User: The target is ribosomal RNA large subunit methyltransferase H, from the Terrabacteria group.

Target sequence: MNIKIVAVGKIKEKFFRDALSEYLKRMASYNSLEIIEVPDQMAPESLSAKELEEIKAKEGEKILSKIKDDAYLVSLEILAKEMTSEEFAGFIKEEMLDGAGRDLVFVIGGSNGLAKSVSQRANKKISFGRFTYPHQLMRVILAEQIYRAFRIINGHPYHK

Starting binder: SNFSDAEKEELFQQLAAIVRKYMGNEMSDEQIRAVMNSPHQLPMLLRVLAAGIEVSFPGDPDDPEGEKYSDDDEEKRRIRAIFERLLEMIR

This is the structural model for those sequences.
């Protein structure tokens, strides 16, 4: 299956690139994992709610342009249902079996937040906890959780 | 866990120092404390730190015996010990 992470903004720090690279390497024996970065929008120092929504909408258009119409889209949203690693693995396994080869796409918003258009397009919304990690860290967290899901699916050691 | 408030504060200072060294100012003290008190999120943070630092993580599924990375580095041994104590704290 084709698994993709679409995220707003670039990985700026070597630490995050190295950590992400480690999980991409671990994924190679299970399933390919593609990371797609879209540019973030620079926000003025002082922003009205309307201006913030316009900036988010532009980011949302860029996100959605990277995603096929038939893709299964999962958004990461702090207030969504919190999932255990076992629940997440079960979800991925269901999509592997029933998804008919469609892309499975995870979306991480930027520092401005996630566009309503992306949230409304999402087939599923999930959370890995109530604390929102910095965006670079959240990307690595998601890659680790996807890797862990494949460990669980394949009956490999995954928790201690 | 039977960790005292003083021990938890020491562990917070040690974790915060590691986060600042490797991740810069990406997380505030308040965010680090919130994660440290979360049995769900703390292991996620520690696994990512271990991968980026190249330190063996307690119970790593790819390194069950803790042998993937060299243990000759005193700093890495200290970081691993801190991670072990943090995981013990939240059990």
């Amino acid at each position: 299956m084709n698994i993709k992470i679409v995220a707003v903004g670039k990985i700026k720090e070597k630490f995050f690139r190295d950590a992400l690279s480690e999980y991409l390497k671990r994924m190679a024996s299970y399933n390919s994992l593609e990371i797609i970065e879209v540019p973030d929008q620079m926000a003025p120092e002082s922003l009205s709610a309307k201006e913030l929504e316009e900036i988010k909408a532009k980011e949302g258009e860029k996100i959605l342009s990277k995603i096929k119409d038939d893709a299964y889209l999962v958004s990461l949203e702090i207030l969504a249902k919190e999932m255990t690693s076992e629940e997440f693995a079960g979800f991925i396994k269901e999509e592997m079996l029933d998804g008919a080869g469609r892309d499975l796409v995870f979306v991480i918003g930027g520092s401005n937040g996630l566009a309503k258009s992306v949230s409304q397009r999402a087939n599923k919304k999930i959370s890995f906890g109530r604390f929102t990690y910095p965006h670079q860290l959240m990307r690595v967290i998601l890659a680790e959780q996807i890797y862990r899901a494949f460990r669980i699916i394949n009956g490999h050691p995954y928790h201690k | 866990s039977n960790f005292s408030d003083a021990e938890k504060e020491e562990l917070f200072q040690q974790l915060a120092a590691i986060v600042r060294k490797y991740m810069g100012n990406e997380m505030s003290d308040e965010q680090i404390r919130a994660v440290m008190n979360s049995p769900h999120q703390l292991p996620m943070l520690l696994r990512v730190l271990a991968a980026g630092i190249e330190v063996s993580f307690p119970g790593d599924p790819d390194d069950p015996e803790g042998e993937k990375y060299s243990d000759d580095d005193e700093e890495k041994r200290r970081i691993r010990a801190i991670f072990e104590r943090l995981l013990e704290m939240i059990r």

Model: All structures and binding effects here come from computed models of the complex, not from measurements.

User: What do the binder substitutions L49->E and D62->P do? L49 rests against target F15, while loop residue D62 forms salt bridges with target R26 and R151 and a hydrogen bond to Y147.

Model: Predicted affinity decreases sharply, and the variant cannot be placed reliably on the target. A charge beside an aromatic ring, a stiffened loop, or both could be responsible. The starting binder remains the working design.

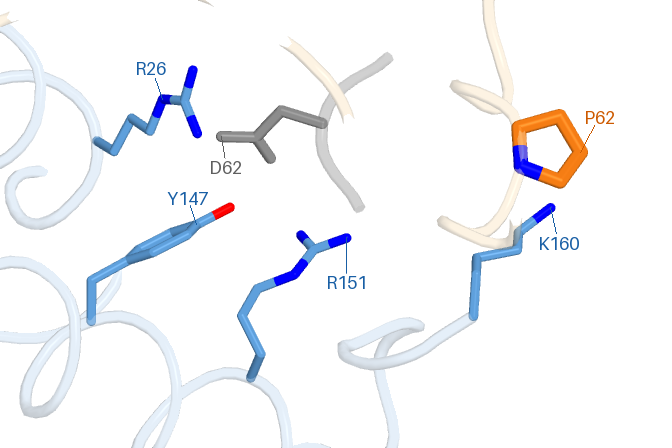
D62->P overlaid on the starting pose, with the old side chain gray, the new one orange and target R26, Y147, R151 and K160 blue. The close-ups each come from a single predicted structure, whose polar contacts are dashed; only those that persist from model to model count as bonds in the text.

User: What about E26->D and G52->I? E26 touches target F16 and P134 and hydrogen-bonds to Q136; G52 grazes target F15 and A19.

Model: The modelled interaction gets weaker. D26 keeps only target P134. I52 reaches target F15 and F16, but binder Y22, L45 and L49 lose their packing, suggesting that the added bulk displaces its neighbours.

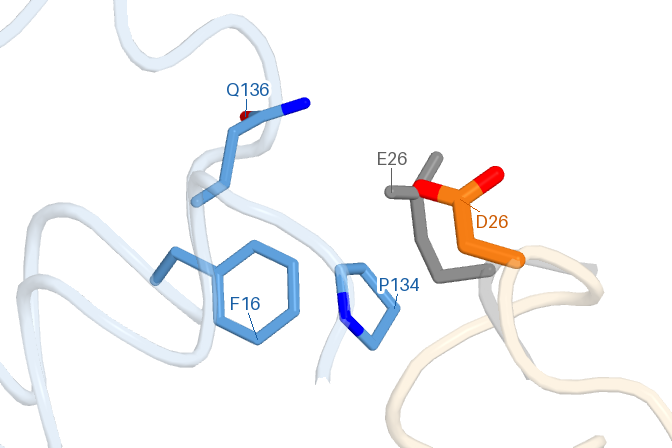
E26->D beside target F16, P134 and Q136.

User: And M23->Y with M44->V? Binder M23 contacts target F15, F16 and L137; M44 contacts target F128 and I141.

Model: The modelled interaction gets much weaker. The tyrosine keeps the same partners, but V44 retains only target I141, and binder Q41 rearranges its hydrogen bonds. Flexible methionines may fit these hydrophobic surfaces better than a rigid ring or short branch.

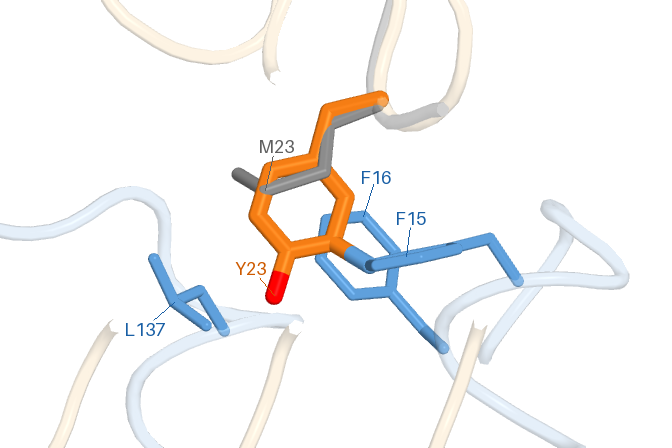
M23->Y beside target F15, F16 and L137.

User: How do Q41->T and A51->Q fare? Q41 touches target G129 and hydrogen-bonds with F131 and Y133; A51 lies against target E22 and Y23.

Model: Predicted affinity decreases. T41 touches both aromatics without the hydrogen bonds. Q51 adds one to target R26, while binder R47 loses its bond to target Y23. Either new side chain may fit poorly.

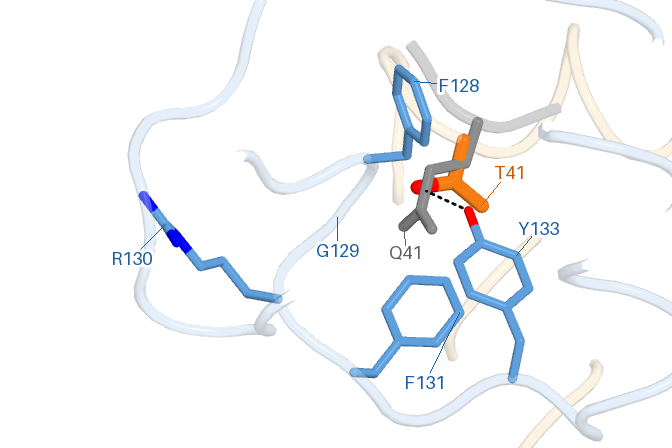
Q41->T beside target G129, F131 and Y133.

User: What happens with Q31->D and Y69->T? Q31 only brushes target T132, and Y69 skims target E22 and R26.

Model: Predicted affinity is essentially unchanged. D31 meets target F131 and T69 has no lasting partner, so the original side chains probably contribute little here.

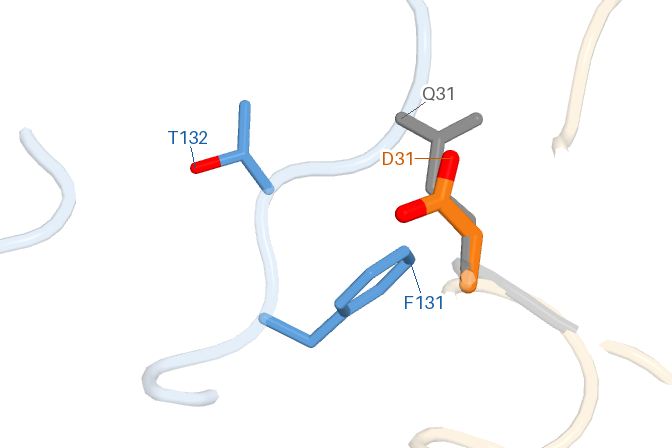
Q31->D near target F131 and T132.

User: And Y22->W with P64->E? Binder Y22 leans on target F15; P64 makes no consistent contact.

Model: The modelled interaction holds steady. W22 keeps target F15, E64 stays free, and the salt bridge to target R26 passes from binder D62 to D63. Another aromatic apparently serves at position 22.

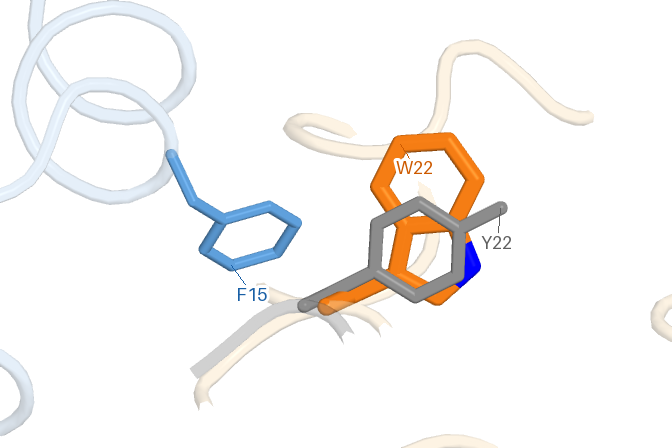
Y22->W beside target F15.

User: What if Y22->F, at that same contact, accompanies P61->I? P61 touches target P157 and Y158, and its backbone hydrogen-bonds to target R151.

Model: Predicted affinity stays about level. F22 preserves the aromatic contact, while I61 keeps only target P157. The contacts don't explain why those losses cost so little.

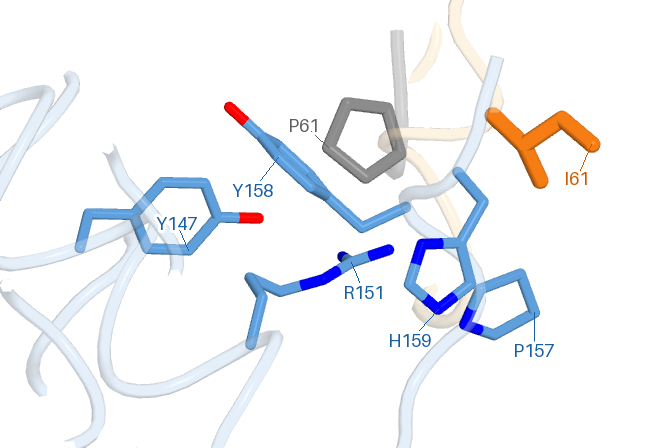
P61->I near target R151, P157 and Y158.

User: How about M27->Y and V35->A? M27 sits against target P134, and V35 against target Y133.

Model: The modelled interaction gets weaker. Y27 adds target Y133 and L137, but A35 loses contact and binder E26 leaves target F16. Binder Q41 also loses its hydrogen bonds. The ring's gains may not offset the disturbed packing nearby.

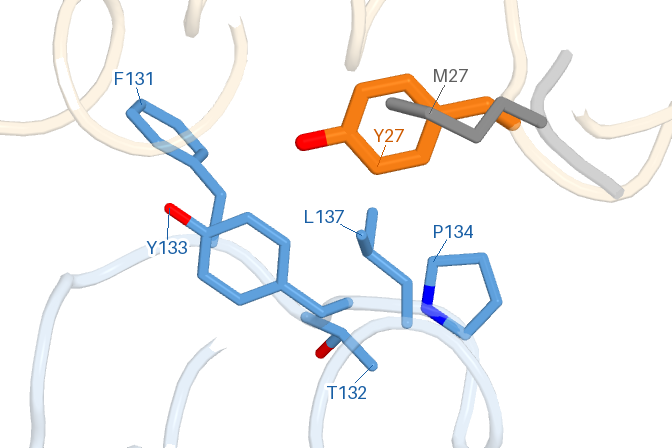
M27->Y beside target Y133, P134 and L137.

User: What do Q41->A and D60->E do? Q41, on helix 3, still bonds with target F131 and Y133; D60 pairs with target R26.

Model: Predicted affinity increases, making this variant the working design. A41 nestles against both rings, so glutamine's hydrogen bonds appear dispensable. E60 forms a salt bridge with target R148 and touches Y158, while binder Y69 gains hydrogen bonds to target E22 and R26. Alanine's compactness, glutamate's reach, or both may help.

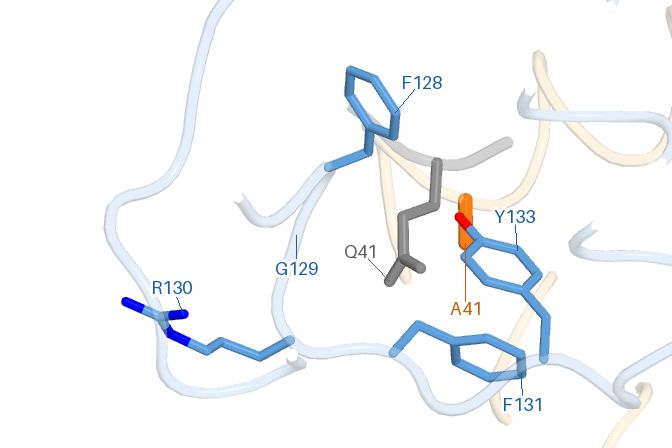
Q41->A beside target G129, F131 and Y133.

User: From there, what about Y22->I and M23->F? Both original residues touch target F15, and M23 also meets target F16.

Model: Predicted affinity decreases steeply. Those contacts persist and F23 adds target L137, but binder E26 loses target F16 and Q136. As with tyrosine, a ring at position 23 may be too rigid, though removing the aromatic at 22 could also matter.

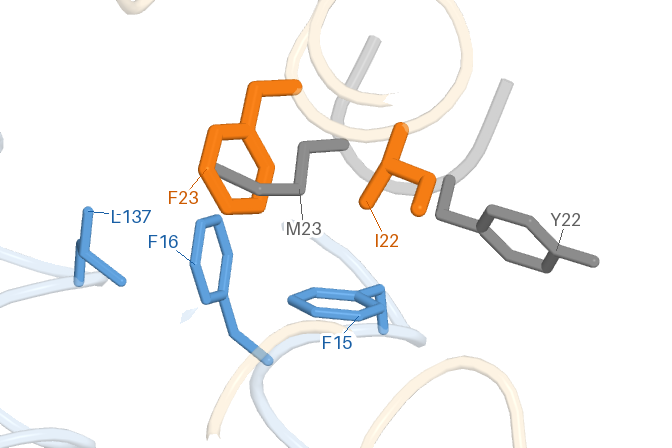
M23->F and Y22->I beside target F15, F16 and L137.

User: And E26->N with G52->L? E26 contacts target F16, P134 and Q136; G52 just brushes target F15 and A19.

Model: The modelled interaction gets far weaker. N26 retains only target F16, and L52 takes target F15 away from binder Y22 and L49. Again, crowding at 52 or shortening at 26 could explain it.

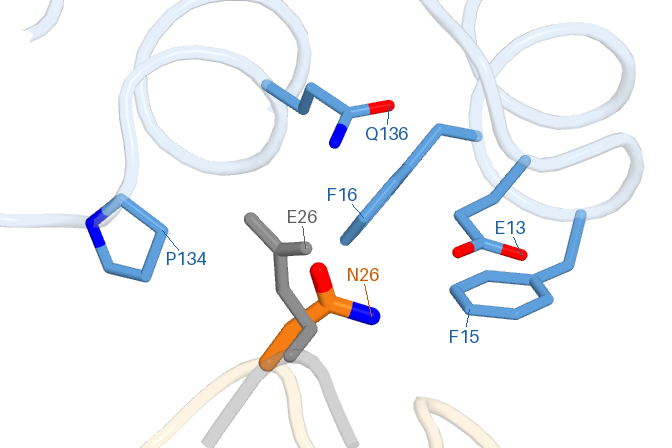
E26->N near target F16, P134 and Q136.

User: What follows from A51->V and D73->S? A51 now touches only target Y23, and D73 has no regular partner.

Model: The modelled interaction gets stronger, and both substitutions join the working design. V51 spans target E22 and Y23, and binder M44 gains target Q145. S73 stays unengaged, so fuller packing by valine is the likelier cause, though it isn't isolated.

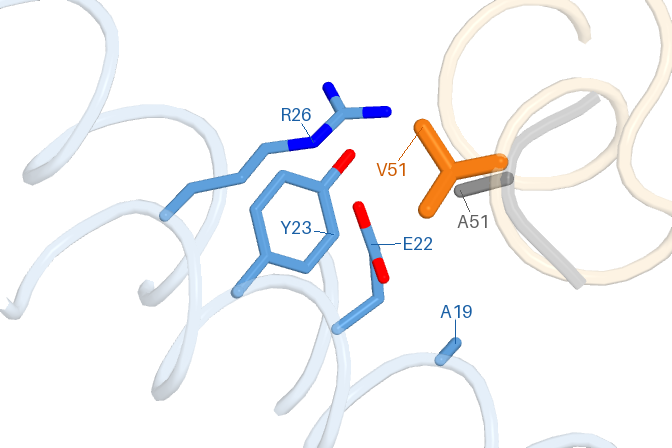
A51->V beside target A19, E22, Y23 and R26.

User: How about A34->L and A41->G? A34 grazes target F131, while A41 rests on target F131 and Y133.

Model: Predicted affinity decreases. L34 reaches target F131, but G41 keeps only a glancing contact with target Y133. Losing alanine's methyl probably leaves a gap, and glycine may loosen the helix.

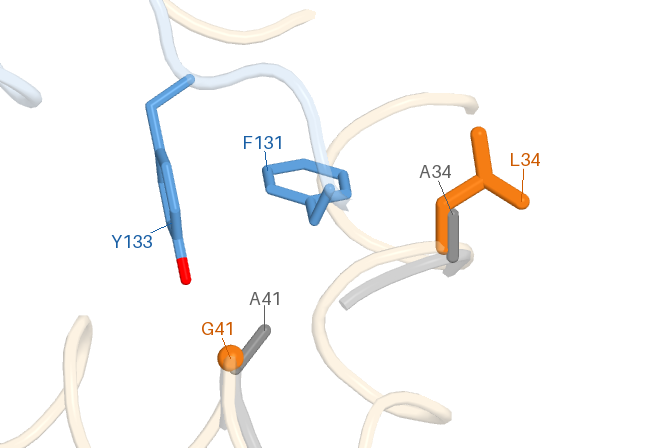
A41->G and A34->L beside target F131 and Y133.

User: And E60->D with D62->L? In the current model, E60 merely skims target Y158, and D62 target P157.

Model: Predicted affinity hardly moves, so neither is kept. D60 pairs with target R148, while L62 contacts target R148, I152 and H156 and bonds through its backbone to R151. Why these additions bring no gain is unclear.

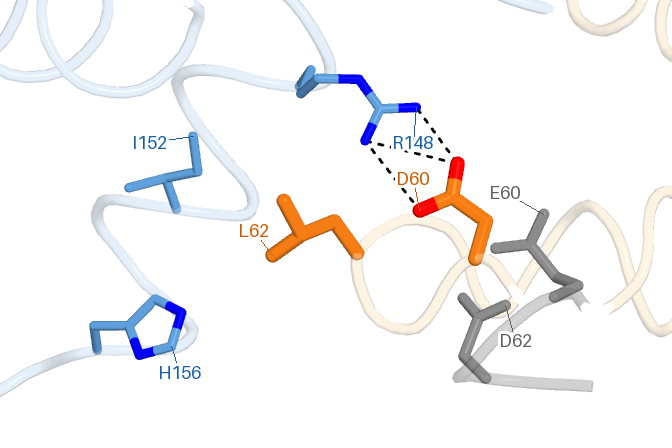
D62->L and E60->D near target R148, I152 and H156, with the old binder overlaid on the new pose.

User: What about V51->P and I53->V? V51 sits against target E22 and Y23; I53 lightly touches target F15.

Model: The modelled interaction gets much weaker. P51 only grazes target R26, and V53 has no stable contact. Proline lacks a backbone amide hydrogen and likely distorts helix 3.

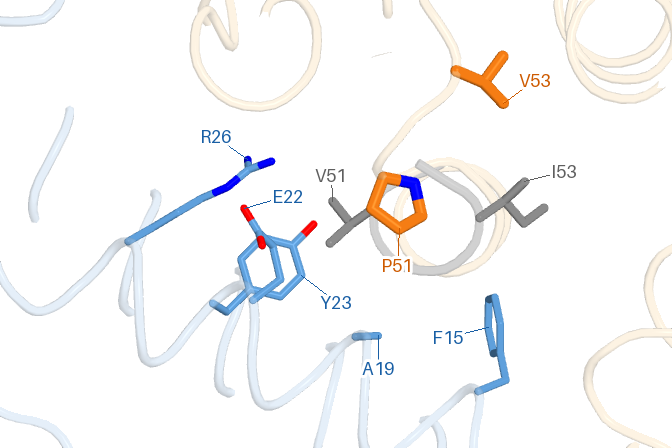
V51->P and I53->V near target F15, E22, Y23 and R26.

User: And H40->M with G66->F? Neither original residue consistently touches the target in the working design.

Model: Predicted affinity increases, and both are kept. M40 lies against target F128, as binder M44 does once more, and F66 covers target K25 and R26. Both plausibly bury more surface, methionine against a ring and phenylalanine along the hydrocarbon stems of basic side chains.

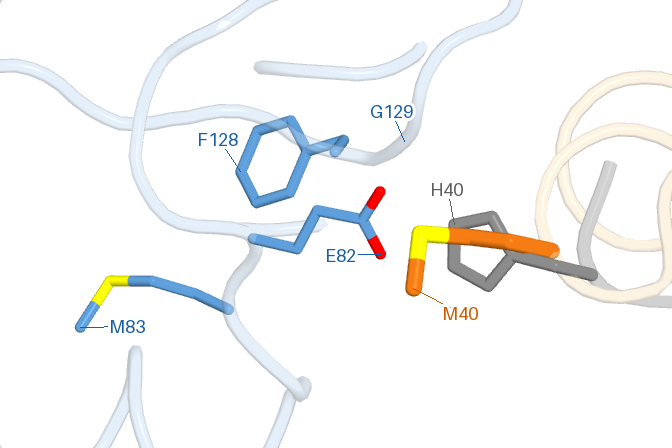
H40->M beside target E82, M83, F128 and G129.

User: Which design is best overall, and what does this target want?

Model: The best carries H40->M, Q41->A, A51->V, D60->E, G66->F and D73->S, and its modelled interaction is far stronger than the starting binder's.

Final sequence: SNFSDAEKEELFQQLAAIVRKYMGNEMSDEQIRAVMNSPMALPMLLRVLAVGIEVSFPGEPDDPEFEKYSDDSEEKRRIRAIFERLLEMIR

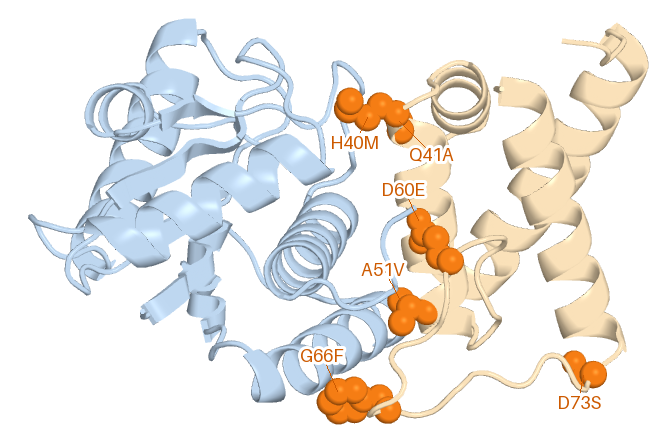
The final complex, with the target pale blue, the binder pale orange and substituted side chains as orange spheres.

The predictions favor a nonpolar face on binder helix 3: M40 and M44 against target F128, small A41 against target F131 and Y133, L45 and V48 against target L137, L49 against target F15, and V51 against target A19, E22 and Y23. Beside it, they favor an aromatic at binder position 22, flexible methionine at 23, and a glutamate at 26 that reaches target Q136. In the binder's loop, they favor an acid at 60 near target R148 and a ring at 66 over target K25 and R26.

They disfavor charge at binder position 49, bulk at 52, rings at 23, shorter side chains at 26 or 44, glycine at 41, and proline at 51 or 62. Because the substitutions come in pairs, each single-position preference remains an inference.